# Fitting an antibody to a charged face of a SUI1 domain

How can one binder satisfy a cluster of positive charges, a scattering of amides and a patch of exposed leucines? Charged and polar groups need partners to replace the water they lose, while leucines need close nonpolar packing. All of these share one largely β-stranded face of our target, a SUI1 domain-containing protein from a viral metagenome. Every structure here is a model, and every effect on binding is computed from such models, not measured.

Target sequence: MDLFTNQQDIIHIRIQQRNGKKCLTLISGIANDLDLHKIMRYLKKMYNTNGNVLSDPQYGEIIQLQGDQRKNVHDALIEWKIAEKGDIRIHGG

Starting antibody Fv: VH: QVQLQESGPGLVAPSQSLSITCTVSGFSLTDGDYNWVRQPPGKGLEWLGMIDEDGDTYYNSALKSRLSISKDNSKSQVFLKMNSLHTDDTARYYCAREEGLSLAYWGQGTTLTVSS VL: DIVLTQSPASLSASVGETVTITCRASGNIIGYLAWYQQKQGKSPQLLVYSANQLADGVPSRFSGSGSGTQYSLKINSLQPEDFGSYYCQHLGNNEWTFGGGTKLEIK

A model of the two together, with the target as the first chain:
């Protein structure tokens, strides 16, 4: 019996408000063996936005994108087979 | 090539109003956010407020009752008005354009002195 | 609203030294922080955005780091042109704030 099997983390897609109209999209929970900088660069290019990768004490390793990119990120992660629909939690809407 | 240039009255009496104009070249005003920042002599930077591409405004809460920011997209001009001036409002006033997640472009600033 | 506390308020250093300036936020700002350099008599200039992204044309001896409430600007191998004032800034929550500044002076 293996008590230490790996388990799939839930990917969370959140909004960080800048002002009443503008925000950042935060993506956390992507598997540790994936290259977050590469994923971030593809998302930046595909959706013509700014992005960053950060290590955060509250959310762990995150990708941060300018604007409300929740739908775009959800669709991209599924298309790229980084996650399945049940593995993604979209917050704020 | 991007340029922001502030112009204003230079010297104003207390209790009067300030009007400063930022003239922008190299960008459309509808493509970004414009900010006003001031710096009293020998002191740090203080954010005053901003106007976004849609014309919505946001202000430093401590100064909000005295500030008004507006723009004229067709003239490529952003305006700062400040009422009820005090000698403490003596500072260099900058306009700056946000690009991405920062104030990437700054004007040279214009000095306001509030003195009787 | 978020308050930014910079330290030290002033710092003396020699050409060739490595220095670190810190900026502490009163709450988690999730990397939404920029650093500016202001030379005497000049306008501020962007050095770093999003905590760790170097602005175009900024020498690689500058680097930003940090997360949560603690952020740093590091300057490796100081050059004569690096002396001046440095400011952190948070852009968010409908009100933007600057840190109090750090004056970097030649020793």

Numbering is sequential along each chain. Antibody residues carry a VH or VL label, and unlabelled residues belong to the target. At the outset, VH carboxylates meet Arg18, Lys21 and Lys22, while VL lies across the strands. Each mutant is built on the current lead, the best design so far.

## Around target Arg18 and Asn19

Relative to the starting design, VH serine 102 to glycine with VL tyrosine 32 to alanine is predicted to favor complex formation. VH position 102, in CDR-H3, has no steady contact either way. In CDR-L1, the tyrosine hydrogen-bonded to Arg18 and packed against it and Leu24, whereas alanine only grazes Gln16. VH Leu101 now packs against Arg18 and VL Trp96 against Asn19, although a few contacts elsewhere disappear. Removing the ring may let these neighbors settle in, but neither substitution is tested alone. Both carry forward.

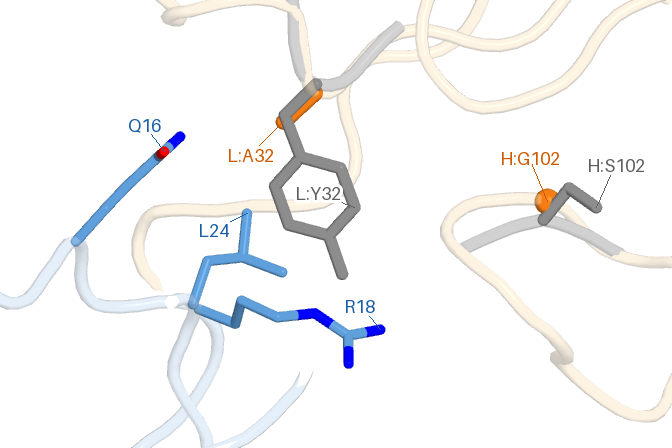
VL tyrosine 32 to alanine and VH serine 102 to glycine, with old side chains gray, new ones orange, and target Gln16, Arg18 and Leu24 blue. Throughout, dashed lines are the polar contacts of just the one model drawn; the discussion ignores those that don't recur across predictions.

VL alanine 32 to valine with VL glycine 92 to proline yields a binder expected to grip about as firmly as the current lead. Valine brushes Gln16, Leu24 and Gln64, and the CDR-L3 proline, like the glycine, hardly reaches the target. Hydrogen bonds shift in nearby loops without net benefit, so the lead stands.

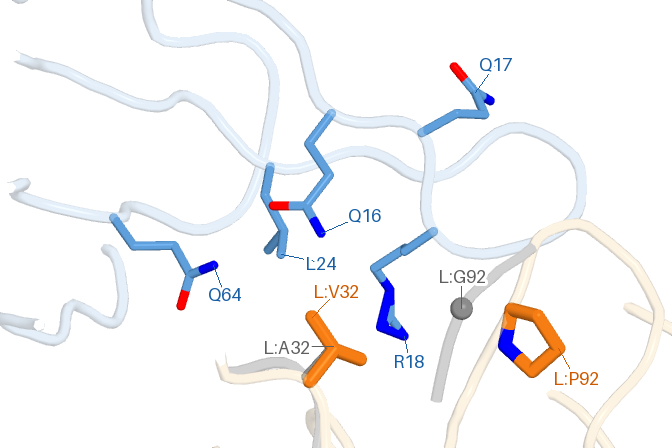
VL alanine 32 to valine and glycine 92 to proline, with target Gln16, Gln17, Arg18, Leu24 and Gln64.

The VL tryptophan 96 to tyrosine mutant brings no predicted gain or loss and is set aside. Either ring packs against Asn19 from CDR-L3, and tyrosine adds a hydrogen bond to it. An amide already bonds well with water, which may be why a new partner earns nothing.

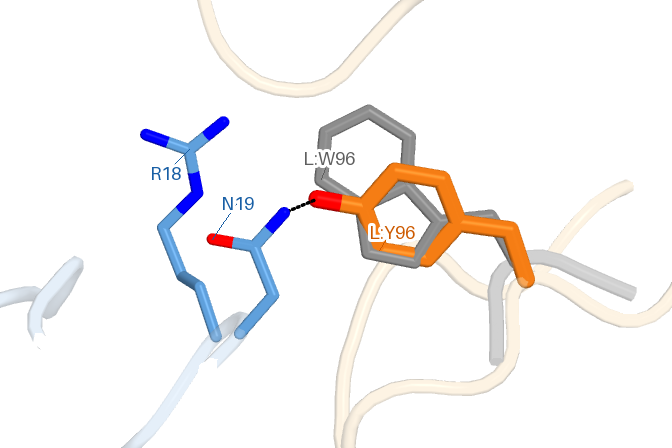
VL tryptophan 96 to tyrosine, with target Arg18 and Asn19.

## Target Lys22 and the Asn52 strand

VH aspartate 33 to leucine with VL leucine 91 to valine seems to leave modelled complex formation unaffected. The CDR-H1 leucine still packs against Lys22 but gives up the salt bridge, while VL position 91 in CDR-L3 only skims Arg18 either way. Lys22 has another partner in VH Glu53, which may cushion the loss. Neither substitution is kept.

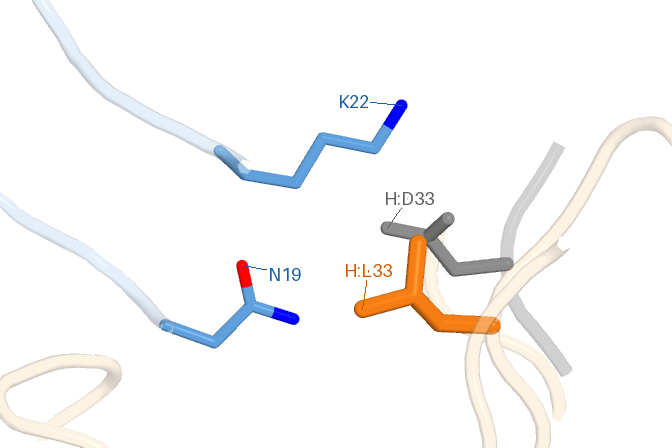
VH aspartate 33 to leucine, with target Asn19 and Lys22.

VH methionine 50 to threonine with VL glutamine 53 to threonine gives a predicted grip much like the lead's. The shorter side chains largely withdraw: CDR-H2 loses methionine's packing on Asn19, and CDR-L2 loses glutamine's packing on Asn52 and its bond to the Gly51 backbone. These contacts look dispensable, though a new backbone bond between VL Asn93 and Gln17 may compensate. The lead is unchanged.

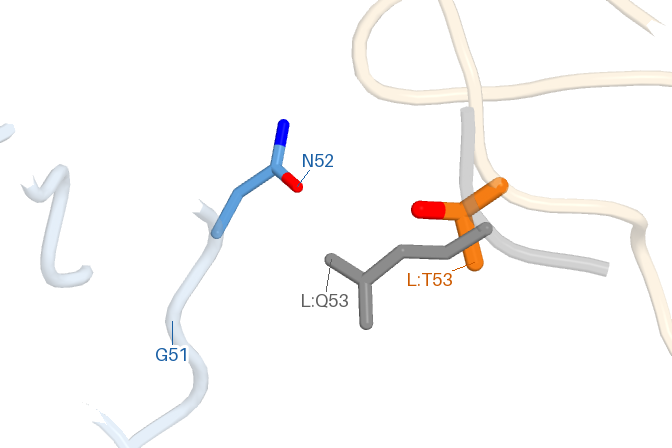
VL glutamine 53 to threonine, with target Gly51 and Asn52.

## CDR-H3 and the edge of CDR-L1

The mutant pairing VH glycine 100 to arginine with VL asparagine 28 to leucine is dropped, as it is predicted to bind far worse. The CDR-H3 glycine lay lightly against Gln66, and the CDR-L1 asparagine hydrogen-bonded to target Asp56 and Gln58. No reliable pose emerges, so we cannot tell whether the added charge, the lost amide or something else is responsible.

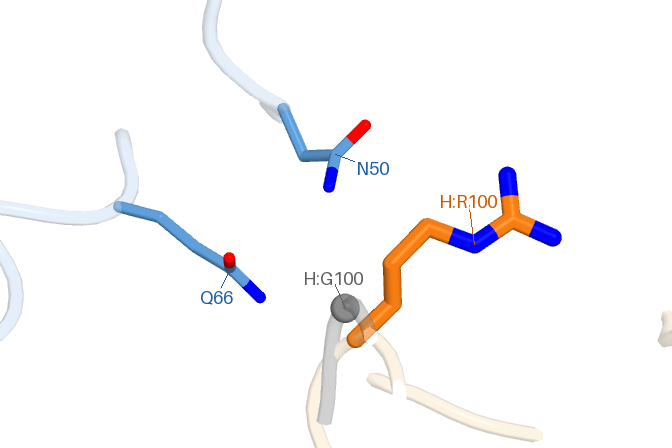
VH glycine 100 to arginine, with target Asn50 and Gln66.

Relative to the current lead, VL asparagine 28 to glutamate alone strongly disfavors the predicted complex and is rejected. The bonds to target Asp56 and Gln58 vanish, and glutamate finds no steady partner, although CDR-L2 gains hydrogen bonds. The longer acidic side chain may fit this edge poorly.

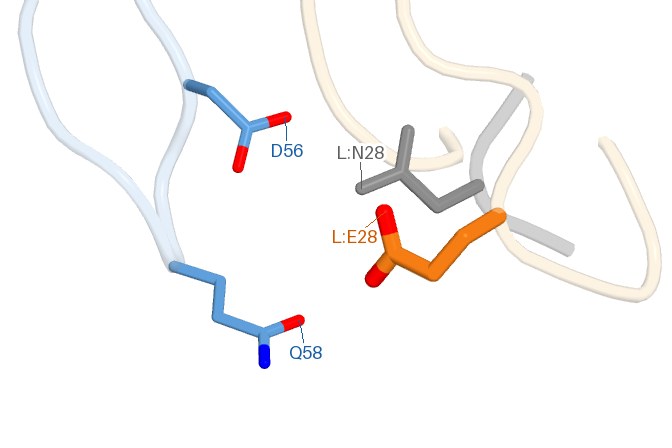
VL asparagine 28 to glutamate, with target Asp56 and Gln58.

VH glutamate 98 to tryptophan yields a binder expected to grip far less firmly, and it is not kept. The CDR-H3 glutamate formed a salt bridge with Arg18, and the mutant cannot be placed with confidence. A bulky neutral ring plausibly both crowds the arginine and deprives it of a countercharge.

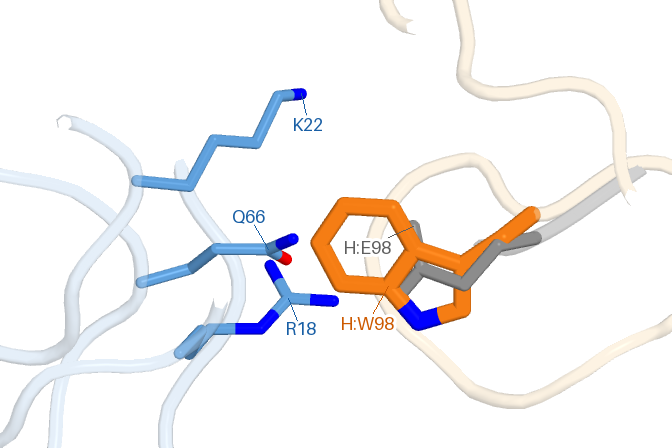
VH glutamate 98 to tryptophan, laid onto the earlier design's pose, with target Arg18, Lys22 and Gln66.

VH leucine 101 to methionine with VL leucine 91 to phenylalanine scores no predicted gain or loss, so the lead stays. In CDR-H3, methionine leaves leucine's place against Arg18 and Leu24 for Asn50 and Gln66. Phenylalanine meanwhile packs against Arg18, perhaps replacing the lost cover.

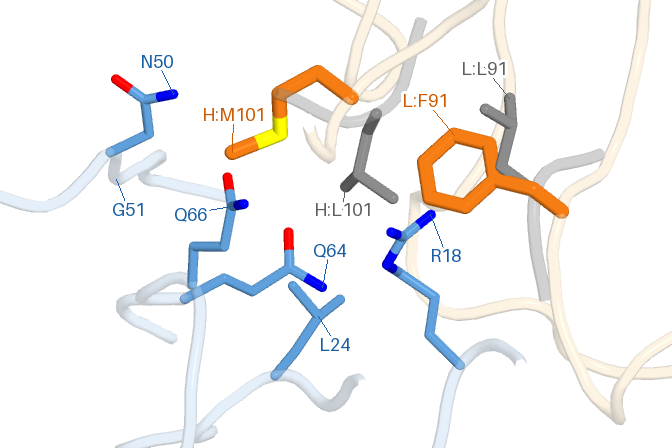
VH leucine 101 to methionine and VL leucine 91 to phenylalanine, with target Arg18, Leu24, Asn50, Gly51, Gln64 and Gln66.

VL asparagine 28 to aspartate with VL isoleucine 29 to valine appears to leave computed complex formation unchanged, and is not adopted. Aspartate trades the amide's hydrogen bonds for a like charge near target Asp56, and VL position 29 loses its backbone bond to Gln16. The contacts do not explain this tolerance, but it suggests that charge and lost bonds alone do not account for the glutamate result.

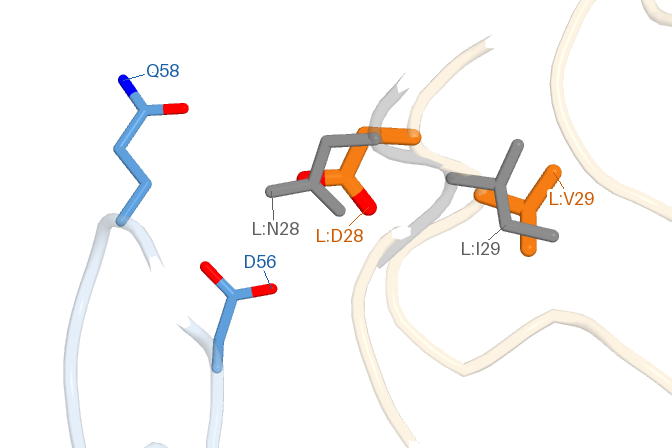
VL asparagine 28 to aspartate and isoleucine 29 to valine, with target Asp56 and Gln58.

## CDR-H2 and the leucine patch

VH tyrosine 58 to glutamine with VL isoleucine 30 to arginine yields a binder predicted to grip more firmly than the current lead. The CDR-H2 glutamine keeps tyrosine's packing on Asn19 but releases Gly20. The CDR-L1 arginine retains isoleucine's packing on Gln16, Leu26 and Tyr59 and its backbone bond to Gln64. It adds hydrogen bonds to target Gln16 and Gln58 and a salt bridge with target Asp56. This mutant cannot divide the credit between the substitutions, and both enter the lead.

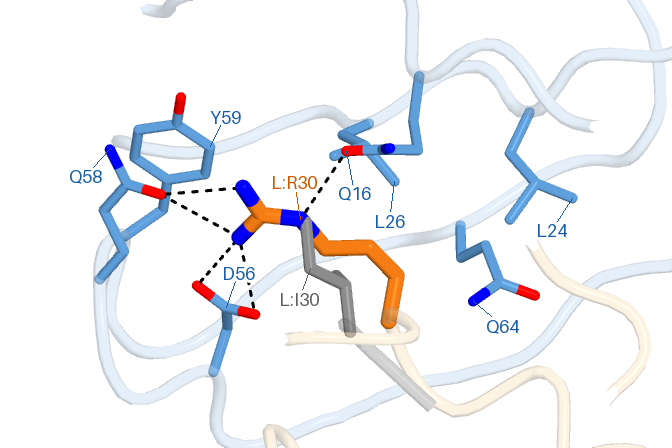
VL isoleucine 30 to arginine, with target Gln16, Leu24, Leu26, Asp56, Gln58, Tyr59 and Gln64.

The mutant combining VH glutamate 53 to aspartate and VH aspartate 56 to tyrosine is discarded, with much weaker predicted binding. VH position 53 switches its salt bridge from Lys22 to Lys21, while tyrosine abandons Lys21 to lie against Asn19 and Gly20, bonding to the latter's backbone. CDR-H2 thus offers the lysines less negative charge, a possible cause.

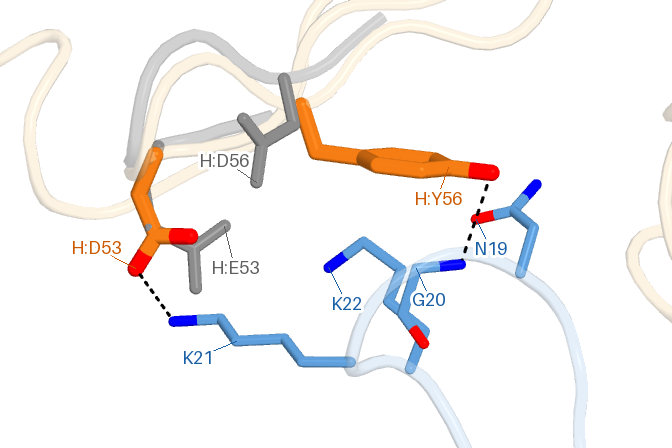
VH aspartate 56 to tyrosine and glutamate 53 to aspartate, with target Asn19, Gly20, Lys21 and Lys22.

VH leucine 101 to methionine, this time alone, is predicted to disfavor complex formation sharply, and leucine stays. Methionine still packs against Arg18 and Leu24 and loses only Gln66, which hardly explains so large a drop. Branched leucine may fit better, with the phenylalanine or the different background masking that preference earlier.

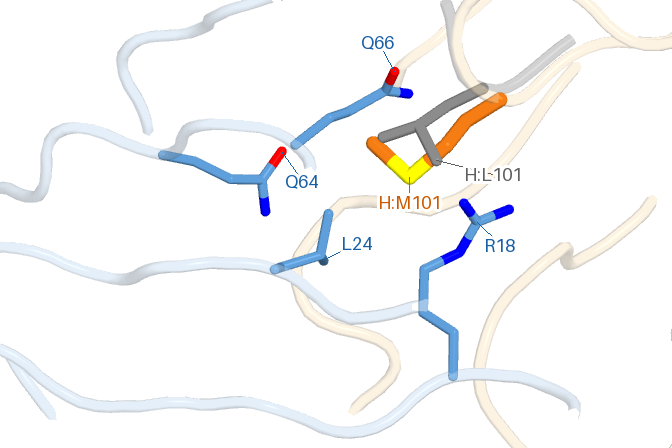
VH leucine 101 to methionine, with target Arg18, Leu24, Gln64 and Gln66.

VH aspartate 54 to valine gives a binder expected to hold less firmly, so it is passed over. The CDR-H2 salt bridge with Lys21 disappears and valine contacts nothing steadily, suggesting that this charge pair contributes.

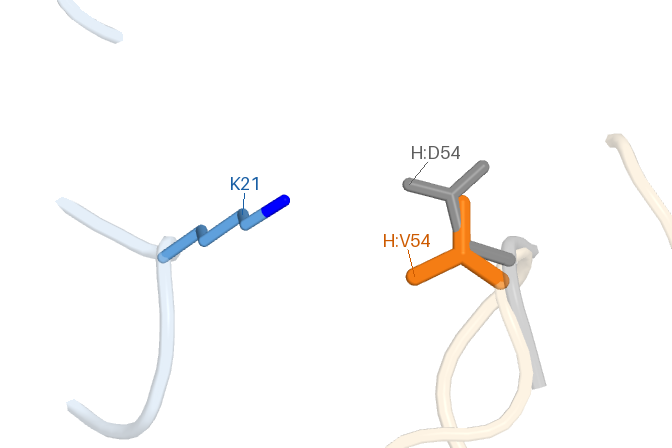
VH aspartate 54 to valine, with target Lys21.

The VH methionine 50 to valine and VL arginine 30 to lysine mutant is dropped for far poorer predicted binding. VH position 50 only grazes Asn19 either way. Lysine keeps the salt bridge with target Asp56 but loses arginine's side-chain hydrogen bonds and its packing on Tyr59. Charge alone seems insufficient here, though valine may share the blame.

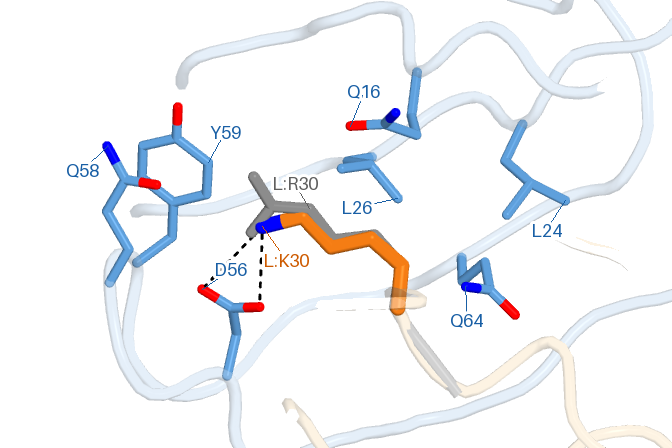
VL arginine 30 to lysine, with target Gln16, Leu24, Leu26, Asp56, Gln58, Tyr59 and Gln64.

## The VL loops across the target's strands

Relative to the current lead, VL leucine 91 to proline heavily disfavors the modelled complex and is rejected. The leucine's backbone hydrogen-bonded to Arg18, and the mutant has no trustworthy pose. Since valine and phenylalanine were tolerated in earlier pairs, proline's constrained backbone may be distorting CDR-L3.

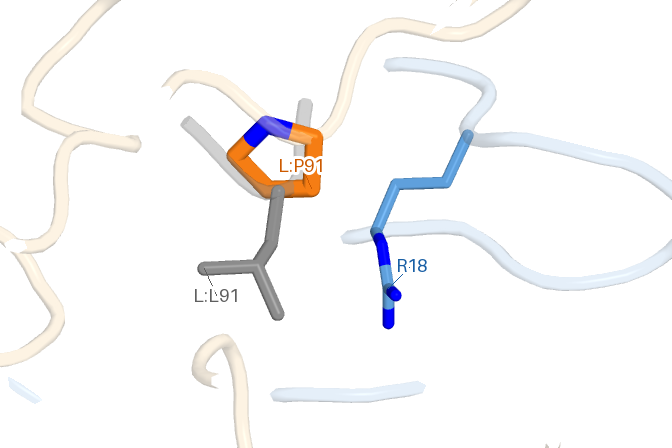
VL leucine 91 to proline, with target Arg18.

VL arginine 30 to isoleucine yields a binder predicted to grip more firmly, and it becomes the lead. The salt bridge and side-chain hydrogen bonds go, but packing on Gln16, Leu26 and Tyr59 remains. VL Asn28 regains its bond to target Gln58, and VL Ile29 its bond to Gln16. Isoleucine may cover this patch without the cost of stripping water from a charge. The reversion also isolates VH tyrosine 58 to glutamine as the source of the earlier gain, though its contacts do not show why.

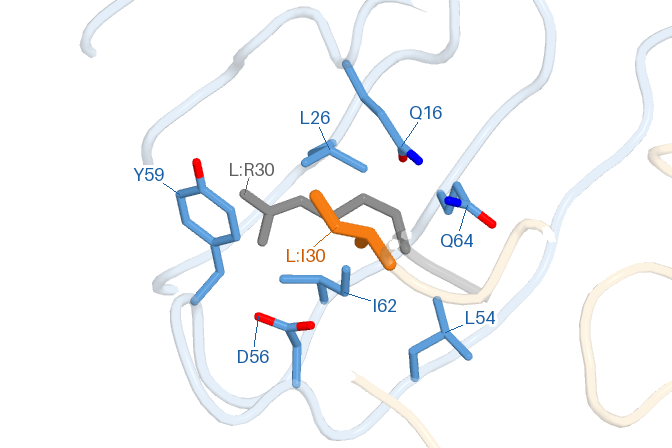
VL arginine 30 to isoleucine, with target Gln16, Leu26, Leu54, Asp56, Tyr59, Ile62 and Gln64.

The mutant with VH glycine 100 to tyrosine and VL isoleucine 30 to threonine shows no predicted gain or loss, and the lead stands. Where glycine made only glancing contact, tyrosine packs against Asn50, Gly51 and Gln66 and hydrogen-bonds to Gln64. Threonine keeps Gln16 and Leu26 but lets go of Tyr59, so the effects may cancel.

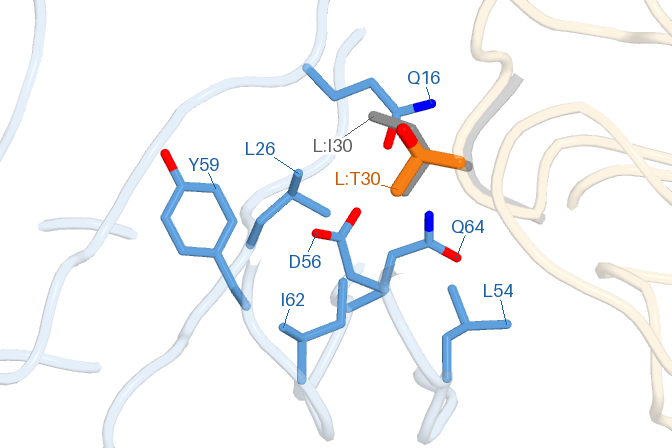
VL isoleucine 30 to threonine, with target Gln16, Leu26, Leu54, Asp56, Tyr59, Ile62 and Gln64.

## What this target asks of a binder

The best design carries VH tyrosine 58 to glutamine, VH serine 102 to glycine and VL tyrosine 32 to alanine. Its interface is confidently modelled, and it is predicted to bind far better than the starting Fv.

Final sequence: VH: QVQLQESGPGLVAPSQSLSITCTVSGFSLTDGDYNWVRQPPGKGLEWLGMIDEDGDTQYNSALKSRLSISKDNSKSQVFLKMNSLHTDDTARYYCAREEGLGLAYWGQGTTLTVSS VL: DIVLTQSPASLSASVGETVTITCRASGNIIGALAWYQQKQGKSPQLLVYSANQLADGVPSRFSGSGSGTQYSLKINSLQPEDFGSYYCQHLGNNEWTFGGGTKLEIK

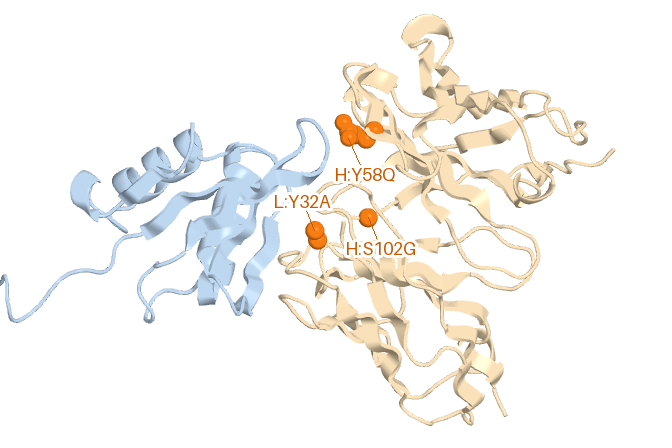
The whole final complex, with the target pale blue, the binder pale orange and side chains that differ from the start as orange spheres.

The predictions favor carboxylates facing the target's basic stretch: VH Glu98 for Arg18, VH Asp54 and Asp56 for Lys21, and VH Glu53 for Lys22. They favor branched nonpolar side chains over the leucine patch, with VH Leu101 against Arg18 and Leu24, and VL Ile30 against Gln16, Leu26 and Tyr59. Glutamine is preferred to tyrosine at VH position 58, and a small residue at VL position 32 does well alongside VH Gly102.

The same predictions argue against removing the acids at VH positions 54 and 98, introducing methionine alone at VH position 101, or placing glutamate at VL position 28 or proline at VL position 91. An extra hydrogen bond or salt bridge is no guarantee of better predicted binding on this face, where a compact side chain can outperform one that touches more.